# Antibody recognition of PqqD

The target is the pyrroloquinoline quinone biosynthesis peptide chaperone PqqD from Actinomycetes.

Target sequence: MERPVLGRGVRLIYDKTRQTHVVLHPEGVLVPNRTAVSVLELCDGVTTVPGIAEALGATYAGVREEEVGAVLARLAENGVVRWT

Starting antibody Fv, numbered sequentially along each chain: VH: QVQLVQSGAEVKKPGASVKVSCKASGYTSGYYTMHWVRQAPGQGLEWMGTIFVDFGDTNYAQKFQGRVSMTRDTSTSTVYMELSSLRYEDTAVYYCARIDTLFYDSDFYWIRNGLAYWGQGTLVTVSS VL: QSVLTQPASVSGSPGQSITISCTGTSSVPVRLSYASWYQQHPGKAPKLMIYEVSKRASGVSSRFSGSKSGNTASLTISGLQAEDEADYYCFSLDSGADNVFGGGTKLTVL

Structure prediction before any mutation:
Amino acid sequence: MERPVLGRGVRLIYDKTRQTHVVLHPEGVLVPNRTAVSVLELCDGVTTVPGIAEALGATYAGVREEEVGAVLARLAENGVVRWT
Amino acid sequence: QVQLVQSGAEVKKPGASVKVSCKASGYTSGYYTMHWVRQAPGQGLEWMGTIFVDFGDTNYAQKFQGRVSMTRDTSTSTVYMELSSLRYEDTAVYYCARIDTLFYDSDFYWIRNGLAYWGQGTLVTVSS
Amino acid sequence: QSVLTQPASVSGSPGQSITISCTGTSSVPVRLSYASWYQQHPGKAPKLMIYEVSKRASGVSSRFSGSKSGNTASLTISGLQAEDEADYYCFSLDSGADNVFGGGTKLTVL
Repeated sequence: MERPVLGRGVRLIYDKTRQTHVVLHPEGVLVPNRTAVSVLELCDGVTTVPGIAEALGATYAGVREEEVGAVLARLAENGVVRWT
Repeated sequence: QVQLVQSGAEVKKPGASVKVSCKASGYTSGYYTMHWVRQAPGQGLEWMGTIFVDFGDTNYAQKFQGRVSMTRDTSTSTVYMELSSLRYEDTAVYYCARIDTLFYDSDFYWIRNGLAYWGQGTLVTVSS
Repeated sequence: QSVLTQPASVSGSPGQSITISCTGTSSVPVRLSYASWYQQHPGKAPKLMIYEVSKRASGVSSRFSGSKSGNTASLTISGLQAEDEADYYCFSLDSGADNVFGGGTKLTVL
């Protein structure tokens, strides 16, 4: 089972001035949408993809593991997350 | 239009430090990062590190860890790069370069630009 | 020393097309999905030509195009002109989270 974690040199922070989360990435700054933030906050290197989907399902309706996996795959392709 | 103006040329002795400034002017509407890139005479471009100007966070190239410090003064829109324990091989032109704000739309689409704005370069000569 | 390998030089005649390669090493993977290309004339700062593999920077001629295949990014210049004679650098991210330039390629237009 794959367990996502933030990529090397990647940090998720909250910008109080602009009231938005940002991702500090080695090549620049990303402004993630709400869904990406929710997924990234659960990328702790321990929780599996099904586990993340389950955790999100406790808060949001209609969460599908396949969709969470697709989000994580795109984040991984861009180096925002990596697999452990 | 963004313009990056760097401080003037410097001559330093081995073992000294140098601090180069890069002042940004012009319109800016979002987050940006400032990169430092150097070029020794007759050589290629070498990336040194990045500062996230809005936050002060930095990422340094492994080669320069322990010798480079990047800081900013948001009140003057100025970024600084300090290189310590200078050696003869640190003789180079030092550039600041800026990436425009990255935007991540609702479909997790990456909007990423390259280093679109460059300073004029600062020659640092290390000589005894 | 760079993990991105470029040929040291390439040449072509006016009107021809040339391709400059940028290849990651097998021992240190690089993320060529973010590759960008810079042109540098003598005594001047680099100029961004291509970003995100294939997107042209503002004001850059459609004669410049970028692509990637496997572990190689490519810059193609069609319809070579004398002004294209310059040094060209690829730039990307290595697996250790460092940004990195390729070693550079001198293009000569004969």

Every structure and binding outcome here is predicted by computation, and none is measured.

## Variant 1

The heavy chain takes tyrosine in place of Phe52, asparagine in place of Asp54 and phenylalanine in place of Trp110, and the light chain asparagine in place of Gly96. Predicted affinity exceeds that of the starting design, and this variant becomes the template.

In CDR-H2, Tyr52 keeps most of its packing and hydrogen-bonds to the backbone of target His25, as its added hydroxyl allows. In CDR-H3, Phe110 retains target Leu30, exchanging Asn78 and Val80 for His25. These contacts may outweigh the salt bridge to target Arg18 lost at heavy position 54. Light Asn96 only grazes target Arg8.

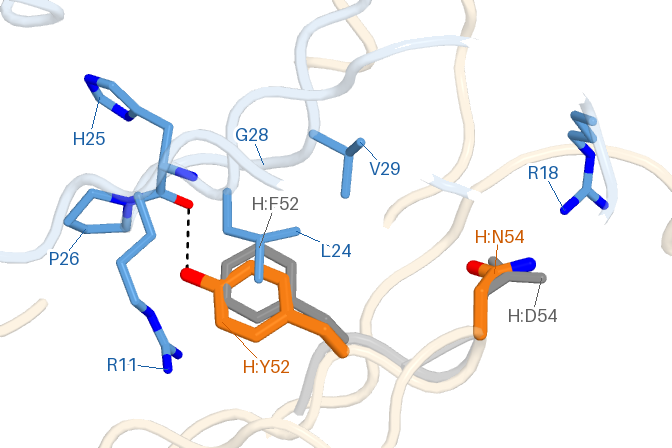
Heavy Phe52 to tyrosine and Asp54 to asparagine near target Arg18, Leu24 and His25, with old side chains gray, new ones orange and target residues blue. In every panel, a dashed line is a polar contact in that particular model; the text goes by what most predictions agree on, which may be fewer bonds.

## Variant 2

With glycine in place of heavy Ser29 and isoleucine in place of light Ser95, the modelled complex is far less stable. The template stands.

Heavy position 29 loses its backbone hydrogen bond to target Arg18, perhaps because glycine loosens CDR-H1. Light Ile95 gives up serine's faint contact with target Arg8, and heavy Phe110 leaves target His25. These modest changes do not fully explain so large a loss.

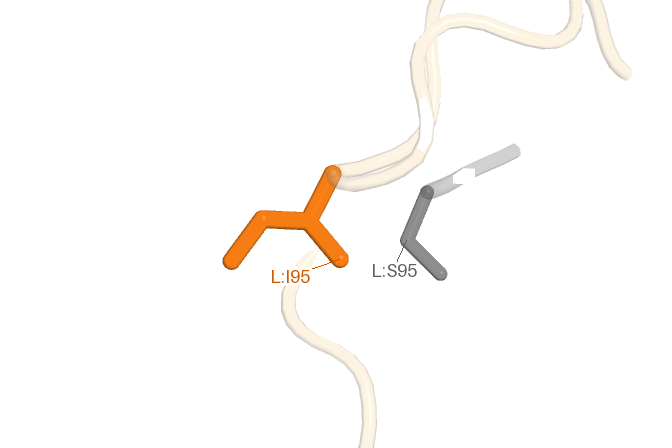
Light Ser95 to isoleucine, with no target residue near enough to show.

## Variant 3

CDR-H3 receives glutamine in place of heavy Asp105, leucine in place of Tyr109 and valine in place of Phe110. The predicted consequence for complex formation is a loss, so the template is kept.

Position 105 makes no lasting contact either way, and Leu109 preserves both the packing and the backbone hydrogen bond with target Val31. Val110, however, loses target His25 and Leu30. Its short side chain is the likeliest cause.

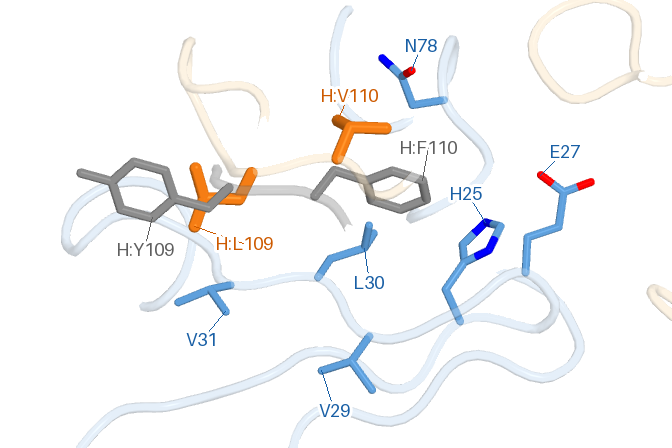
Heavy Tyr109 to leucine and Phe110 to valine beside target His25, Leu30 and Val31.

## Variant 4

With valine in place of heavy Ile99 and methionine in place of heavy Phe110, the binder is predicted to grip the target better. Both mutations enter the template.

Long, flexible Met110 holds target His25 and Leu30 and also reaches Asn78. Val99 merely brushes the target, but heavy His35 now hydrogen-bonds to the backbone of target Glu27, and heavy Tyr31 meets target Thr20. The benefit may come from this wider settling as well as from methionine.

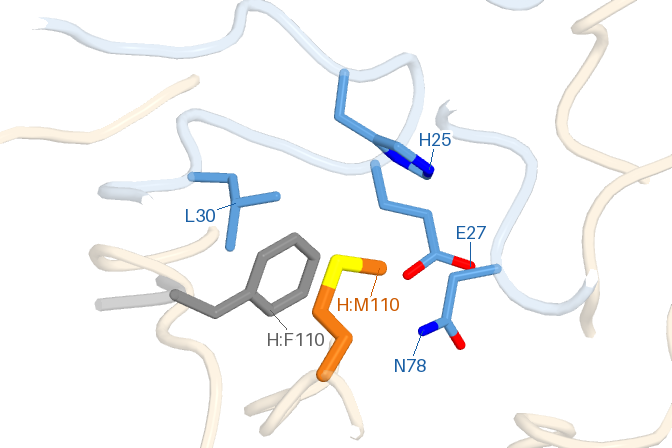
Heavy Phe110 to methionine among target His25, Leu30 and Asn78, with the old binder overlaid on the new pose.

## Variant 5

This variant carries serine in place of heavy Thr101, lysine in place of Ser106 and phenylalanine in place of Met110. Set against the template, its predicted binding is superior, and it takes over that role.

The pose shifts, and Phe110 now lies against target His25, Gly28, Val29, Leu30 and Asn78, more than it reached before. Heavy Asp105 gains a salt bridge to target Arg74, and heavy Asp107 a backbone hydrogen bond with target Asn33. These gains apparently outweigh Lys106 sitting near the like-charged Arg74, Ser101 leaving target Val31, and heavy His35 releasing target Glu27. The best residue at 110 seems to depend on its surroundings.

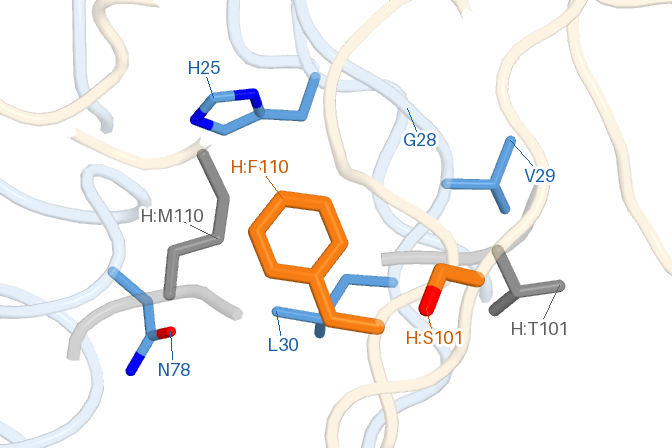
Heavy Met110 to phenylalanine and Thr101 to serine near target His25, Val29, Leu30 and Asn78, with the old binder overlaid on the new pose.

## Variant 6

The predicted affinity conferred by isoleucine in place of heavy Tyr109, with leucine in place of both light Tyr34 and light Ser95, trails far behind that of the template. None is retained.

In CDR-L1, Tyr34 packs against target Glu27 and Asn78 and hydrogen-bonds to the Asn78 backbone. Leucine, shorter and without a polar group, scarcely reaches Glu27. Ile109 keeps its backbone bond to target Val31 but loses the packing, while Leu95 keeps its backbone bond to target Arg8. Positions 34 and 109 are thus the main suspects.

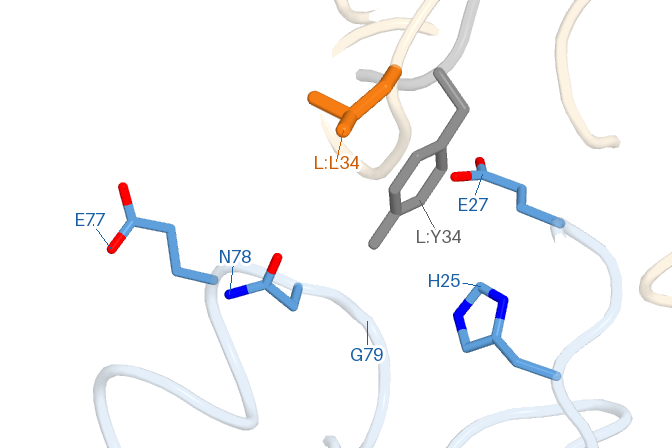
Light Tyr34 to leucine beside target Glu27 and Asn78.

## Variant 7

With leucine in place of heavy Asp105, alanine in place of heavy Ile111 and threonine in place of light Asn99, the computed complex is much less stable. The template is unchanged.

In a shifted pose, Leu105 finds target Val31, Pro32 and Leu75 but cannot form a salt bridge with Arg74. Hydrogen bonds vanish between heavy 111 and target Val29, light 99 and target Pro26, and heavy Asp107 and target Asn33. New nonpolar packing seems a poor exchange for this polar network.

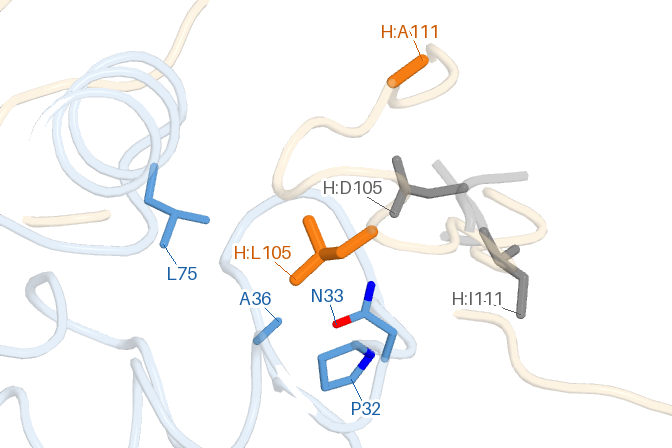
Heavy Asp105 to leucine and Ile111 to alanine near target Pro32, Asn33 and Leu75, with the old binder overlaid on the new pose.

## Variant 8

Isoleucine in place of heavy Thr33 and serine in place of heavy Asp57 make essentially no difference to predicted complex formation. The template stays.

The larger Ile33 extends CDR-H1 packing from target Gly28 to Val29. Ser57 forfeits the salt bridge to target Arg11 and most contact with Leu24. A gain and a loss may cancel, or both may be minor.

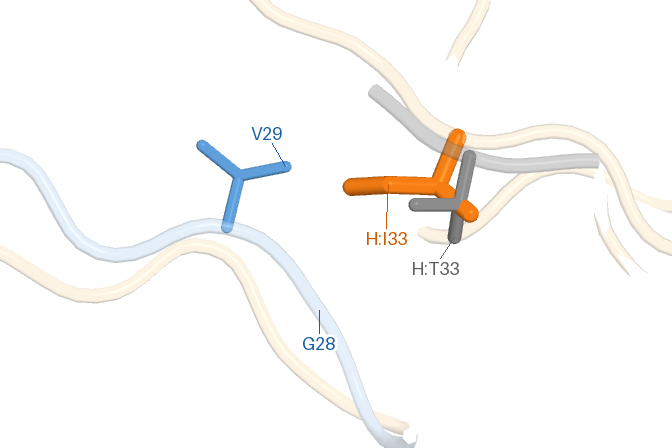
Heavy Thr33 to isoleucine beside target Gly28 and Val29.

## Variant 9

With leucine in place of heavy Phe55 and tyrosine in place of heavy Phe110, the binder has a weaker predicted grip, and neither mutation is kept.

Phe55 covers target strand residues Ile13, Asp15, Val22 and Leu24, whereas the smaller leucine misses Val22. Tyr110 preserves its packing and adds a hydrogen bond to target His25. The thinner cover at 55 may be responsible, although burying a hydroxyl at 110 could also carry a cost.

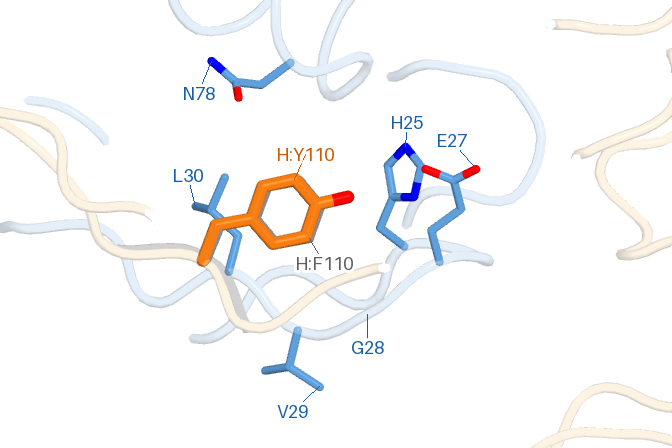
Heavy Phe110 to tyrosine among target His25, Val29, Leu30 and Asn78.

## Variant 10

A variant with serine in place of heavy Phe103 and tyrosine in place of heavy Lys106 is compared with the template, and its modelled binding is far inferior. It is set aside.

Tyr106 removes a like-charge pairing and packs against target Arg74, but heavy Asp105 loses its salt bridge to that arginine, and heavy Asp107 a hydrogen bond to target Asn33. Phe103 has only marginal contact with target Asn78, yet may help shape the loop. Relieving an apparent repulsion does not guarantee a benefit.

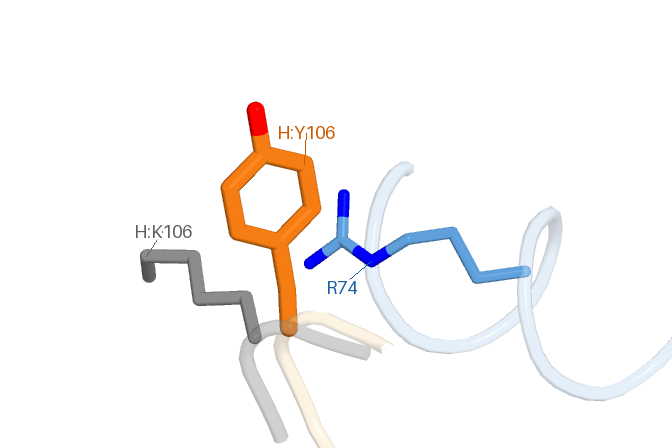
Heavy Lys106 to tyrosine beside target Arg74.

## Variant 11

With arginine in place of heavy Tyr109 and glycine in place of light Ser95, predicted affinity falls well below that of the template, which is retained.

The pose shifts. Arg109 abandons the packing and backbone bond with target Val31 and brings positive charge near target Arg74, which loses its salt bridge with heavy Asp105. Gly95 loses the backbone bond to target Arg8. Repulsion and a loosened CDR-H3 plausibly act together.

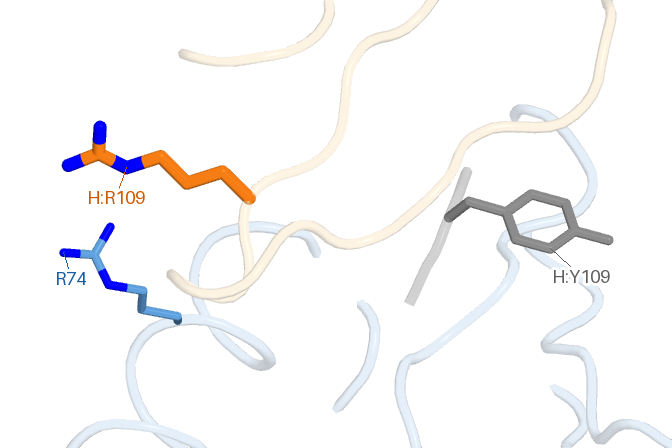
Heavy Tyr109 to arginine near target Arg74, with the old binder overlaid on the new pose.

## Variant 12

With isoleucine in place of both heavy Phe108 and heavy Phe110, the complex is expected to be far less stable. The template keeps both rings.

Phe108 lies between the target's strand residues Leu30 and Pro32 and its helical Leu75 and Asn78; Ile108 meets Val71 and Arg74 instead. Ile110 retains only target Leu30 and Asn78, and heavy Asp105 again loses its salt bridge. Hydrophobicity alone appears insufficient, since compact, branched side chains cannot cover the same surface.

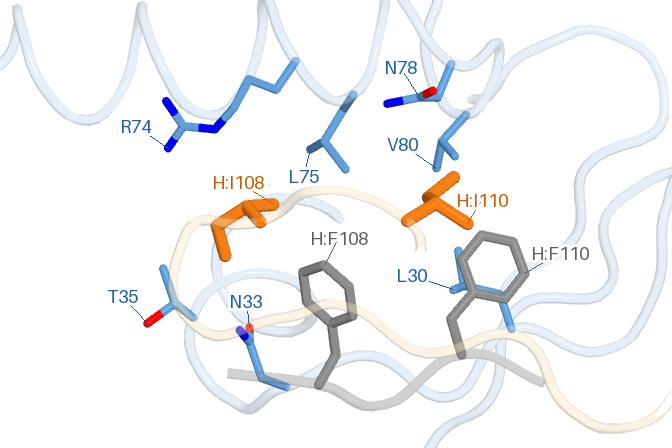
Heavy Phe108 and Phe110 to isoleucine near target Leu30, Arg74, Leu75 and Asn78, with the old binder overlaid on the new pose.

## Variant 13

The heavy chain takes isoleucine in place of Asp57 and glutamate in place of Asp107, and the light chain glutamine in place of Tyr34 and tryptophan in place of Ser95. The result is a large loss in predicted complex formation, and the template remains.

Asp107 hydrogen-bonds to target Asn33 and pairs with Arg74. Glutamate has the same charge yet keeps almost none of this, suggesting that length matters. Ile57 loses the salt bridge to target Arg11, and Trp95 the backbone bond to target Arg8. Gln34 reproduces tyrosine's contacts, making it a less likely cause.

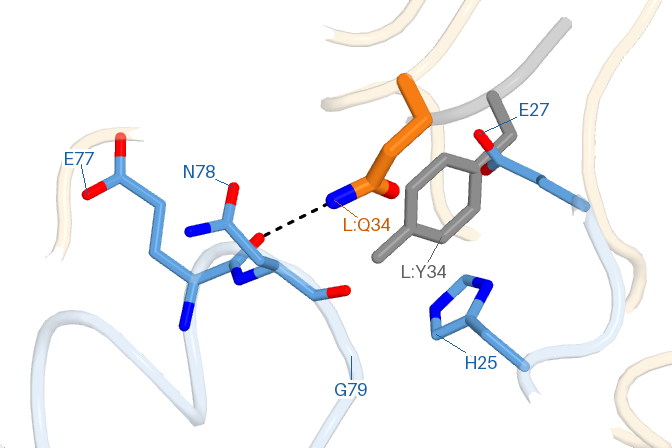
Light Tyr34 to glutamine beside target Glu27 and Asn78.

## Variant 14

With isoleucine in place of heavy Thr33 and lysine in place of heavy Leu102, the binder grips the target better in the prediction and becomes the template.

Ile33 again packs against target Gly28 and Val29, this time with heavy Asp57 intact. That fits the idea of cancelling effects in variant 8. Position 102 has no stable target contact before or after, but an indirect contribution from lysine cannot be excluded.

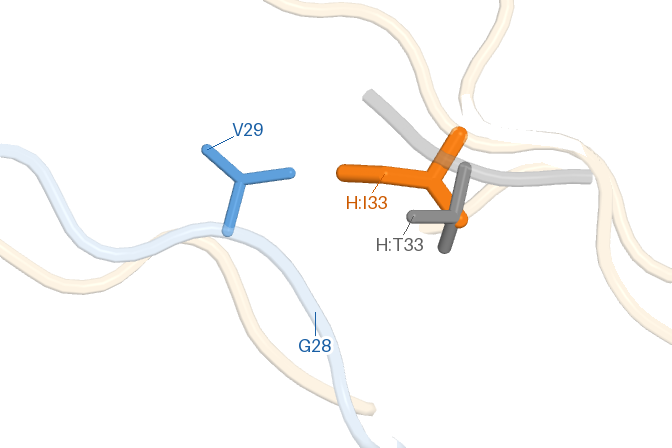
Heavy Thr33 to isoleucine next to target Gly28 and Val29.

## Variant 15

Tyrosine in place of heavy Phe108 and alanine in place of light Tyr34 give predicted binding inferior to the template's, so neither is adopted.

Tyr108 keeps target Leu30, Pro32 and Leu75 and hydrogen-bonds to Asn78 and the Arg74 backbone. Ala34 all but loses target Glu27, which gains salt bridges with heavy Arg112 and light Arg31. The added polar contacts may not repay the missing ring at 34, or the cost of desolvating their partners.

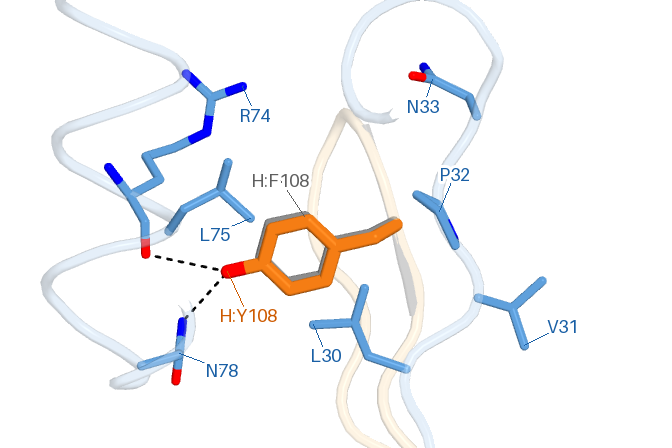
Heavy Phe108 to tyrosine among target Leu30, Pro32, Arg74, Leu75 and Asn78.

## The final design

Variant 14 is the best overall, with a confidently modelled interface and predicted binding far better than that of the starting design.

Final sequences: VH: QVQLVQSGAEVKKPGASVKVSCKASGYTSGYYIMHWVRQAPGQGLEWMGTIYVNFGDTNYAQKFQGRVSMTRDTSTSTVYMELSSLRYEDTAVYYCARVDSKFYDKDFYFIRNGLAYWGQGTLVTVSS VL: QSVLTQPASVSGSPGQSITISCTGTSSVPVRLSYASWYQQHPGKAPKLMIYEVSKRASGVSSRFSGSKSGNTASLTISGLQAEDEADYYCFSLDSNADNVFGGGTKLTVL

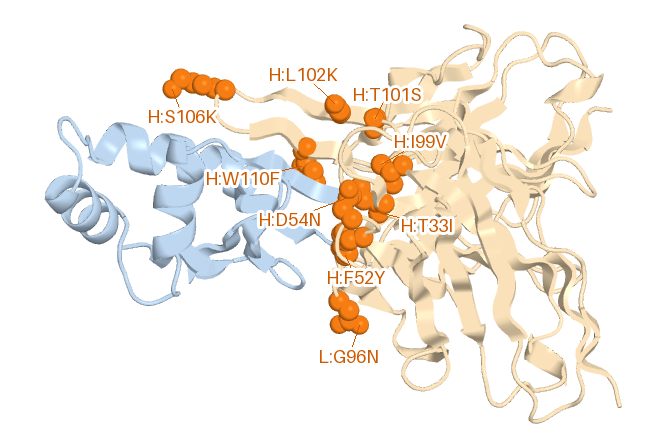
The final complex, with the target pale blue, the binder pale orange and side chains that differ from the start as orange spheres.

## What the target asks of a binder

Mutations come in groups throughout, so individual preferences are inferences. The predictions favor a CDR-H3 that lays heavy Tyr109 and Ile111 along target Val31 and Val29 through backbone hydrogen bonds, with phenylalanines at 108 and 110 around target Leu30. Methionine also serves at 110 in an earlier pose. Short acidic side chains at heavy 105 and 107 engage target Arg74 and Asn33.

On the target's strands, the predictions favor aromatic cover from heavy Tyr31, Tyr52 and Phe55, nonpolar bulk at heavy 33, and probably aspartate at heavy 57 opposite target Arg11. The light chain holds the target's Pro26 and Glu27 through Tyr34, Leu93 and Asn99.

The predictions argue against replacing the CDR-H3 rings with branched aliphatic residues, putting arginine at heavy 109, or trading the polar network around target Arg74 for packing. Light Ser95 is best left alone, since every variant that alters it fares far worse, though always alongside other mutations.